Designing a helical minibinder for a bacterial cytochrome c

Target, cytochrome c from Pseudomonadota (possibly one domain of the protein): MLALAFPACAGGSEEAMGKTIFTKTAQPSCTLCHALKDAGSSAEIGPNLDELKPDAERVAKAVKDGLGIMPAFGESLSDEQIKAVAHYVARATGAAK

Starting design, a minibinder of 91 residues: QFSAEDVRQIMDSAMANMSRMMKKYKKERRRRKNGGGGDDDDDDDLDDFYAFLVEEMDSFIKAMRKEIEKSGNKEALKEFKKKVRKMKRLL

Computed backbone of the complex, before any changes:
């Protein structure tokens, strides 16, 4: 039986997908507007996410539906992708453990 | 790092979202007027929402201009100015 002792990358896989979405997949890229130290972005067009520390639910809602000037991504990102980027932001900012 | 294409993409996406929110605002304003409202609390919420959109637009325009000017890309700045005029018409 091939019971491989994989590194604990299941959560890392979602987090890695979320970071890729934040930096590259989302169009426009979140890094053009949002500061997030973990992602290497320092733009301040939108809120500084390290200061705001939004939880995953707050991020997911804003990404899916948009918020004020922030565009909606619900038609270009799947619900799975939105969940991944939301969990990434919440973990990267320390809003979630 | 800001190209004219980046400006188009960001501004078009923001304008689409603002247009959607402005449509909701105008529809709700019309509904309250036609319903013979008279509820002062409802009018305060609607005024607050409009003020929020105006302030968000102004802050966004200022921040976008600053980032584009840092890049030194004159073509991007020209595109930005065109989009700003279109964006303001949504209000």
């Amino acid at each position: 039986m091939l019971a491989l002792a994989f590194p604990a990358c299941a959560g890392g896989s979602e987090e890695a997908m979320g970071k890729t979405i934040f930096t590259k997949t989302a169009q426009p890229s979140c890094t053009l507007c949002h500061a997030l130290k973990d992602a290497g972005s320092s733009a301040e067009i939108g809120p500084n996410l390290d200061e705001l520390k939004p939880d995953a639910e707050r991020v997911a809602k804003a990404v899916k539906d948009g918020l004020g000037i922030m565009p909606a991504f619900g038609e270009s990102l799947s619900d799975e992708q939105i969940k991944a980027v939301a969990h990434y932001v919440a973990r990267a900012t320390g809003a979630a453990k | 790092q800001f190209s004219a294409e980046d400006v188009r993409q960001i501004m078009d996406s923001a304008m689409a979202n603002m247009s959607r929110m402005m449509k909701k605002y105008k529809k709700e304003r019309r509904r309250r007027k036609n319903g013979g409202g008279g509820d002062d609390d409802d009018d305060d919420d609607l005024d607050d929402f409009y003020a929020f959109l105006v302030e968000e637009m102004d802050s966004f325009i200022k921040a976008m201009r600053k980032e584009i000017e840092k890049s030194g890309n004159k073509e991007a700045l020209k595109e930005f100015k065109k989009k700003v005029r279109k964006m303001k018409r949504l209000l």

The site on the target consisted mostly of loops, which supplied Pro28, the stretch from Ala43 to Ile45, and the stretch from Gly66 to Ala72. Leu32, Cys33 and Asp65 lay in helices. All structures and binding effects described here were computed, and none was measured.

Each mutant was made from the working design, the best found up to that point, and compared with it. Replacements always refer to the binder. The starting design could not be placed on the target with confidence, so its residues had no reliable contacts.

The first mutant, F60Y+E67H, added a hydroxyl to Phe60 and exchanged the acid of Glu67 for an imidazole ring, both in helix 2. It was less likely to bind, by the model. Its position on the target remained uncertain, so no contact could explain the loss.

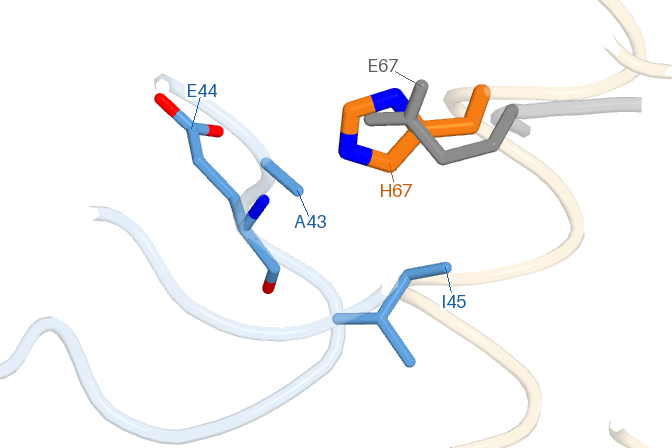
E67H near target Ala43, Glu44 and Ile45, with the old side chain in gray, the new one in orange and target residues in blue. In every panel, a dashed line is a polar contact in that particular model; the discussion ignores those that don't recur across predictions.

A14K+F60Y paired the same tyrosine with a long, positively charged lysine in place of Ala14 in helix 1. The pair was predicted to be harmful and gave no dependable binding mode. Tyrosine was common to both setbacks, but it had not been tested alone.

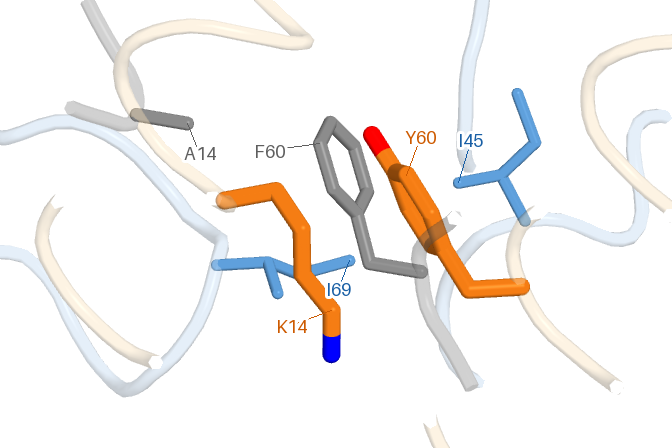
A14K and F60Y with target Ile45 and Ile69.

E56L+M64D removed a charge at Glu56 and introduced one at Met64, both in helix 2. This mutant was inferior by the score, and its placement was unresolved. Aspartate favors helices less than methionine does, which may have contributed.

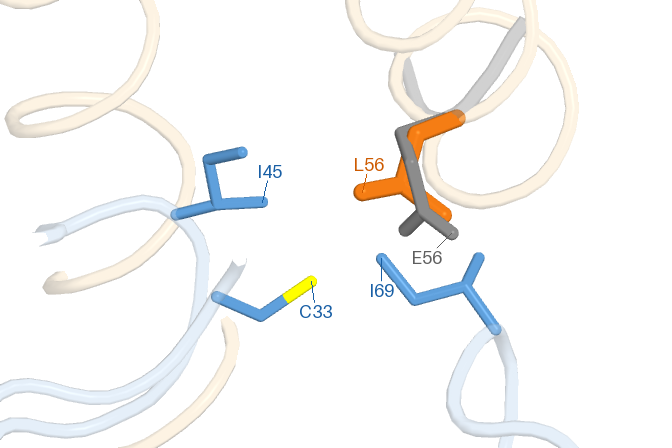
E56L with target Cys33, Ile45 and Ile69, the old binder overlaid on the new pose.

In Q9R+E67L, Gln9 of helix 1 became a positive arginine and Glu67 a nonpolar leucine. The model judged binding less likely. With no trustworthy arrangement of the two chains, the cause stayed unknown.

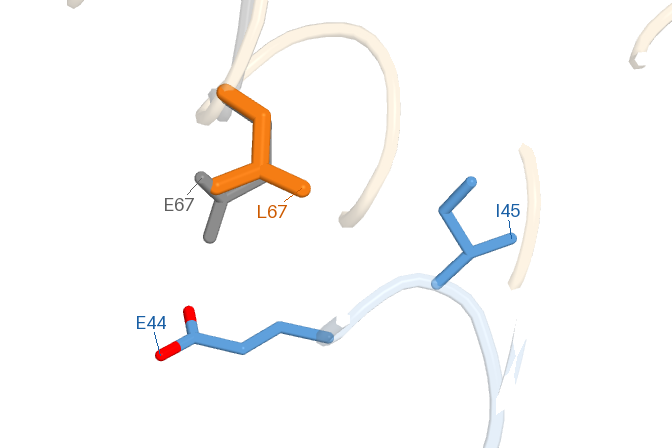
E67L with target Glu44 and Ile45, the old binder overlaid on the new pose.

L53S replaced the hydrophobic Leu53 of helix 2 with a small, polar serine. It was predicted to be harmless, though it did nothing to settle where the binder sat.

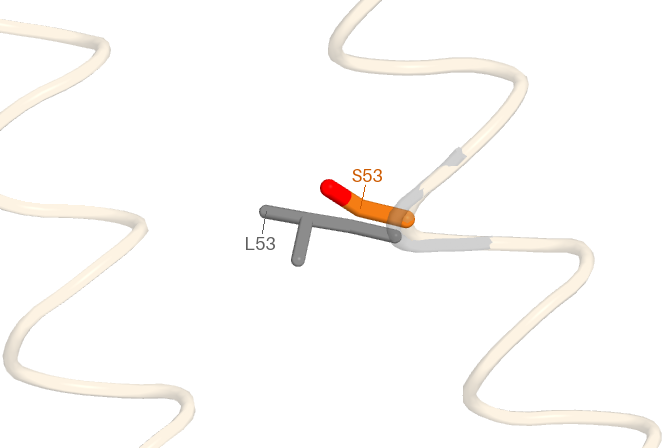
L53S, the old binder overlaid on the new pose, with no target residue near enough to be drawn.

L53A+A63Q shortened the same leucine to alanine and lengthened Ala63, further along the helix, to glutamine. The score was essentially unchanged and the docking still uncertain. Neither shortening of Leu53 had registered, although a design without a defined interface may have had little to lose.

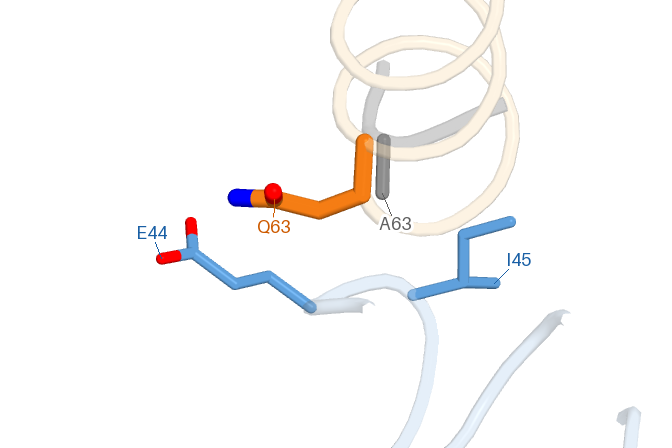
A63Q with target Glu44 and Ile45.

E56L+F60V returned to leucine at position 56 and exchanged the ring of Phe60 for a smaller, branched valine. These replacements were predicted to destabilize the complex. No reliable contacts emerged, and either change could have been responsible.

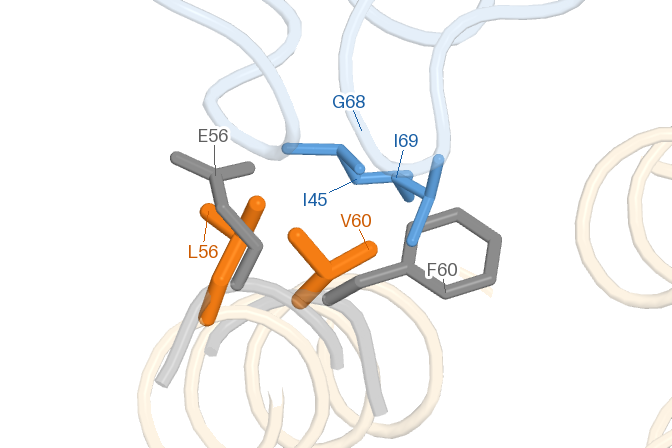
E56L and F60V with target Ile45, Gly68 and Ile69.

Q9M+E56Q made Gln9 nonpolar and turned Glu56 into its neutral amide. The mutant was about as likely to bind as the working design, by the model, and likewise lacked a settled position.

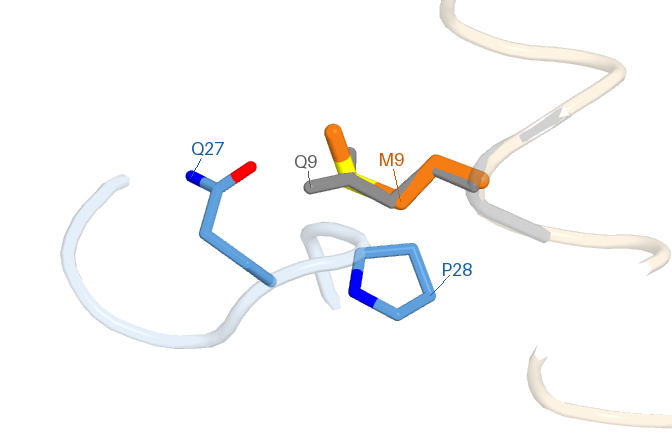
Q9M with target Gln27 and Pro28.

S13Y+E56D put a large aromatic side chain at Ser13 in helix 1 and shortened Glu56 while keeping its charge. The predicted effect was neutral, and no convincing interface formed.

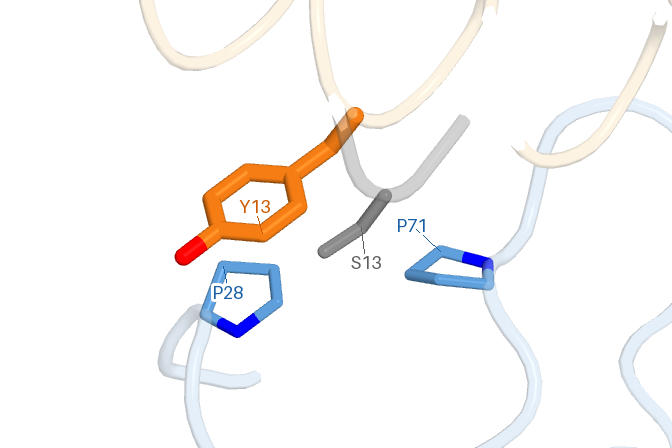
S13Y with target Pro28 and Pro71.

N17M+E67I replaced two polar residues, Asn17 in helix 1 and Glu67 in helix 2, with hydrophobic ones. By the score, the result was inferior, and its orientation was still undetermined. Every mutant lacking Glu67 had so far lost ground, though always with a second replacement present.

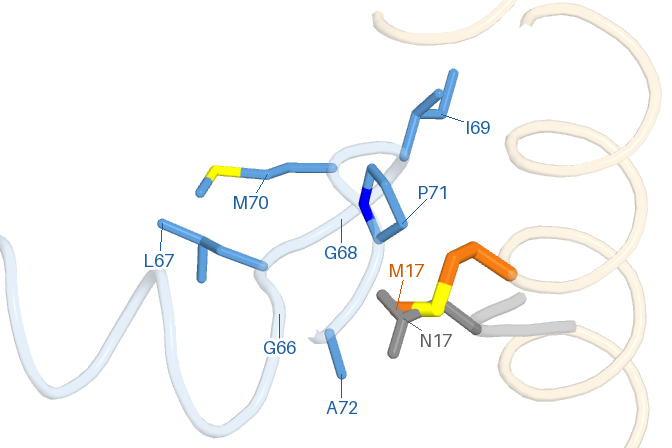
N17M with the target loop from Gly66 to Ala72.

S13F tested an aromatic ring at Ser13 by itself. It made no appreciable difference to the prediction and left the binder without a secure placement. None of the replacements up to this point had been kept.

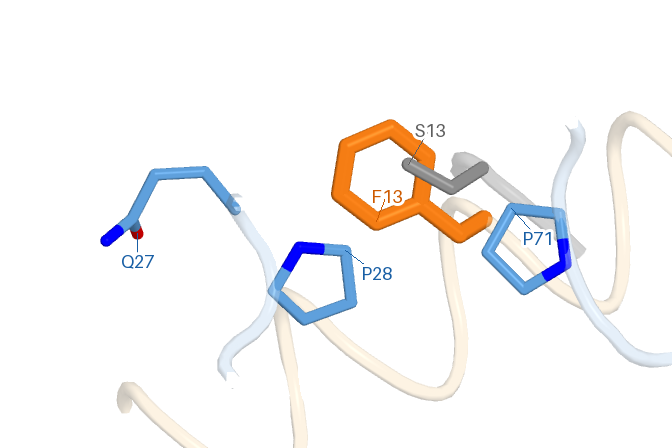
S13F with target Gln27, Pro28 and Pro71.

S13A+A14T removed the hydroxyl of Ser13 and enlarged the neighboring Ala14 to threonine. The modelled interface improved, and the mutant became the working design. The binder now had a confident position, with Ala13 against target Pro28 and Pro71, and Thr14 against target Ile69. Alanine favors a helix and probably suited the nonpolar proline rings, while threonine offered the isoleucine more surface. The two changes came together, so neither could claim the gain alone.

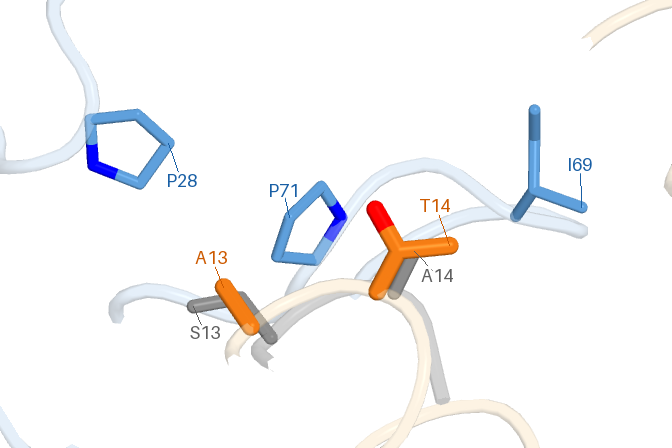
S13A and A14T with target Pro28, Ile69 and Pro71.

E56Q was next applied alone, neutralizing a glutamate that only grazed target Ile69. It was predicted to be harmful. Gln56 brushed the same isoleucine, so the contacts did not explain the decline. This replacement had seemed harmless alongside Q9M in the starting design, a reminder that a result may not transfer between backgrounds.

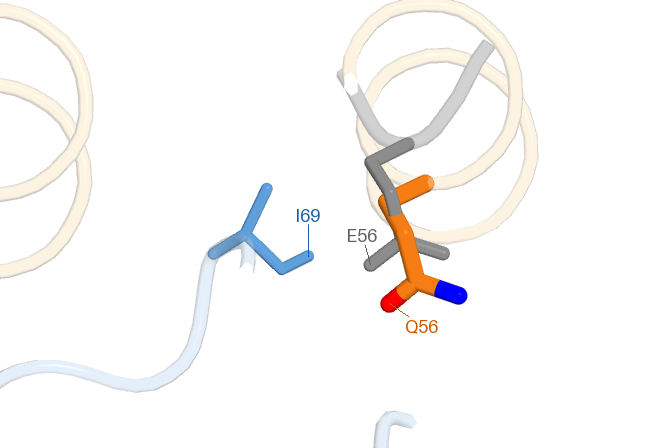
E56Q with target Ile69.

F60Y+E67D altered two contacting residues of helix 2. Phe60 had rested on target Ile45 and Ile69, while Glu67 had lain against Ile45 and formed a hydrogen bond to the backbone of target Glu44. The modelled interface deteriorated sharply, and the binder lost its defined position. A hydroxyl may have been poorly accommodated by the two isoleucines, and aspartate, one carbon shorter than glutamate, may have been unable to reach the backbone. Both ideas agreed with the earlier losses at these positions, but neither was tested separately.

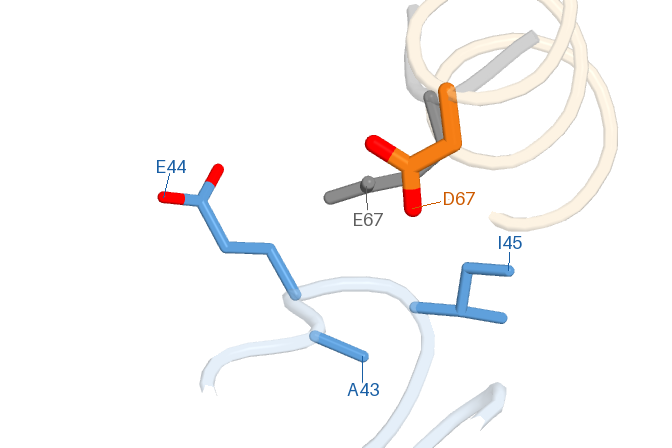
E67D with target Ala43, Glu44 and Ile45.

S3N+D6N placed asparagines at Ser3, a loop residue with no persistent target contact, and at Asp6 in helix 1, which touched target Leu32. The predicted likelihood of binding hardly moved, and the pair was not kept. Asn3 also made no lasting contact, and Asn6 still met Leu32. That contact apparently had no need of a charge, as would be expected with a leucine.

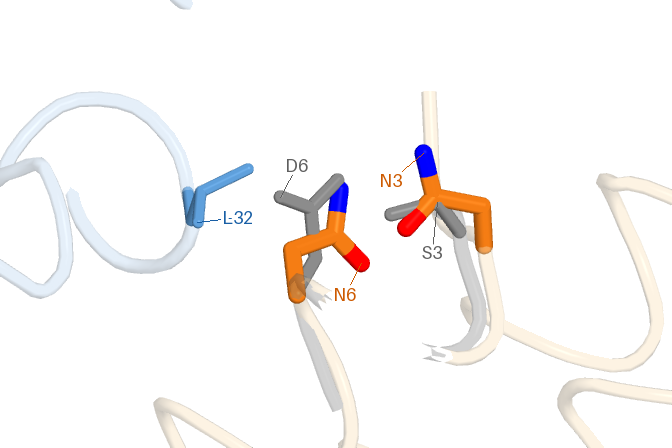
S3N and D6N with target Leu32.

N17Q lengthened Asn17 by one methylene group. The asparagine had formed hydrogen bonds to the backbone of target Gly68 and Met70 and had leaned on Pro71. The mutant was far more likely to bind, by the model, and became the working design. Gln17 kept both hydrogen bonds and spread its packing across target Ile69, Met70 and Pro71. Elsewhere, binder Glu56 gained a hydrogen bond to the backbone of Ile69.

This single replacement accounted for the whole gain. Loops often expose backbone groups that an amide can pair with, and the longer side chain probably satisfied them while covering more nonpolar surface. The methionine tried earlier, alongside E67I, had offered length without an amide.

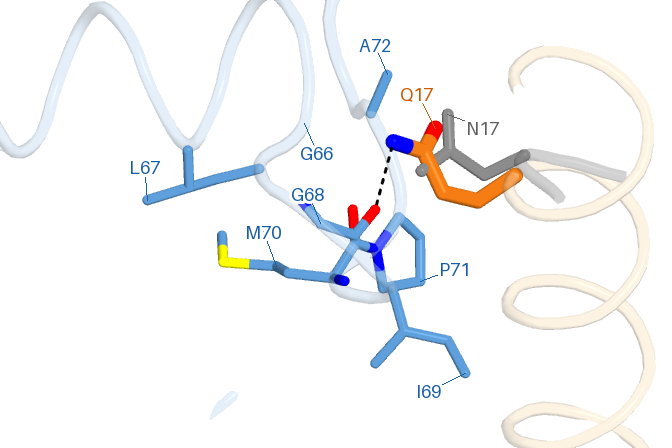
N17Q with the target loop from Gly66 to Ala72.

M18L+A63E changed Met18 in helix 1, which touched target Ile69, and Ala63 in helix 2, which touched target Ile45. The mutant was level with the working design by the score and was set aside. Leu18 made no stable contact, and Glu63 stayed on Ile45 but brought its negative charge near that of target Glu44. Binder Met21 lost its contact with Gly68, while binder Met87 reached Ile69. The gains and losses may have cancelled, or each may have been small.

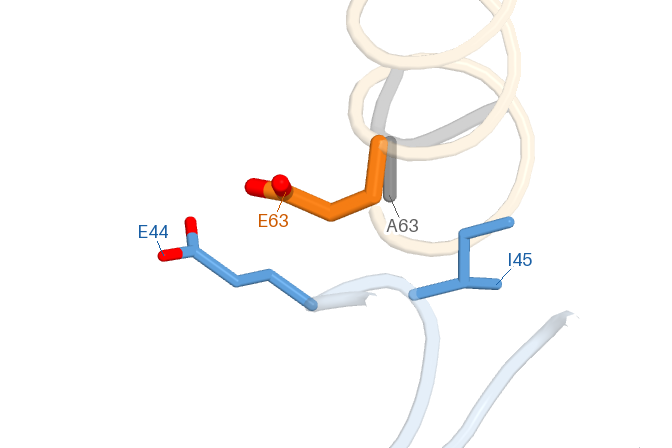
A63E with target Glu44 and Ile45.

I10P+A13I changed two residues about a turn apart in helix 1. Ile10 had nestled against target Pro28, Leu32 and Cys33, and Ala13 against Pro28 and Pro71. The pair was predicted to destabilize the complex severely, and the binder could no longer be placed reliably. Proline lacks the backbone NH that a helix needs and probably distorted this one. A branched isoleucine may also have crowded the target prolines, although the two effects could not be separated.

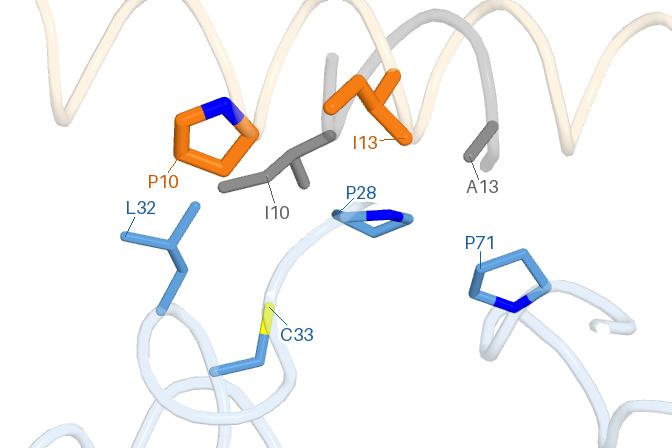
I10P and A13I with target Pro28, Leu32, Cys33 and Pro71.

F2M+M18V replaced Phe2, which lay in the N-terminal loop against target Leu32 and Ile45, and Met18, which lay against target Ile69. This mutant was superior by the score and was carried forward. Met2 touched its two partners only lightly, Val18 kept the contact with Ile69, and binder Gln9 now met target Pro28. Glu56 lost its backbone hydrogen bond, and of the two made by Gln17, the one to Gly68 remained. A compact valine might have let the helix settle differently, but the contacts did not clearly explain the gain or assign it to either replacement.

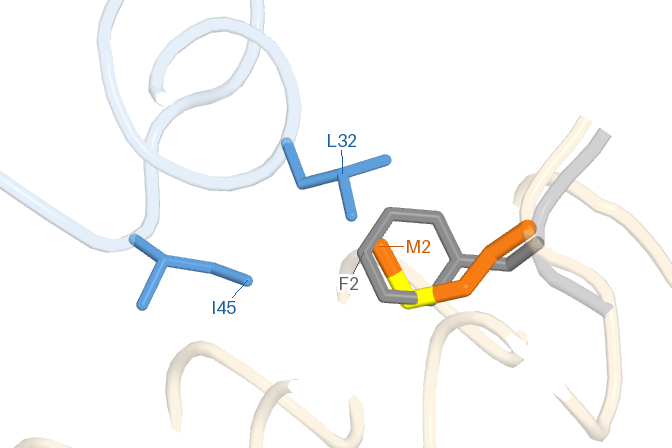
F2M with target Leu32 and Ile45.

That mutant was the best design overall, carrying F2M+S13A+A14T+N17Q+M18V. It was far more likely to bind than the starting design, by the model, and its predicted interface was confident.

Final design: QMSAEDVRQIMDATMAQVSRMMKKYKKERRRRKNGGGGDDDDDDDLDDFYAFLVEEMDSFIKAMRKEIEKSGNKEALKEFKKKVRKMKRLL

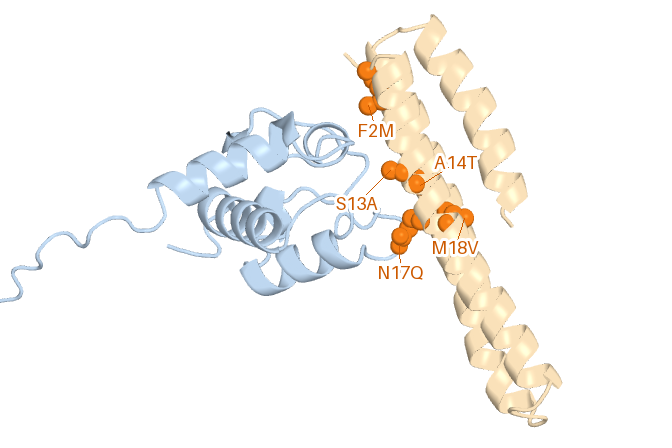
The final complex, with the target in pale blue, the binder in pale orange and the side chains that differ from the start as orange spheres.

For this target, the predictions favored two helices presenting largely nonpolar surfaces, with a few polar side chains reaching loop backbone. On helix 1, hydrophobic Ile10 covered target Pro28, Leu32 and Cys33, and a small alanine at position 13 fitted against Pro28 and Pro71. The compact, branched Thr14 and Val18 met target Ile69. The clearest preference was for glutamine at position 17, whose amide bonded to the Gly68 backbone while its side chain lay along Ile69, Met70 and Pro71. At the edges, binder Asp6, Gln9 and Met21 touched Leu32, Pro28 and Gly68 respectively, and position 6 tolerated a neutral amide.

On helix 2, Phe60 spanned target Ile45 and Ile69, supported by nonpolar neighbors: Phe52 on Gly68, Met57 on Ile69, and Ala63 and Met64 on Ile45. Glu67 packed against target Ala43 and Ile45 and bonded to the backbone of Glu44, despite the like charge nearby. The predictions favored keeping Phe60 and Glu67, since every mutant that altered either fared worse, although always in a pair of replacements. They also argued against neutralizing Glu56 in the docked design, and against combining proline at position 10 with isoleucine at 13. Aromatic rings at position 13 brought no predicted benefit.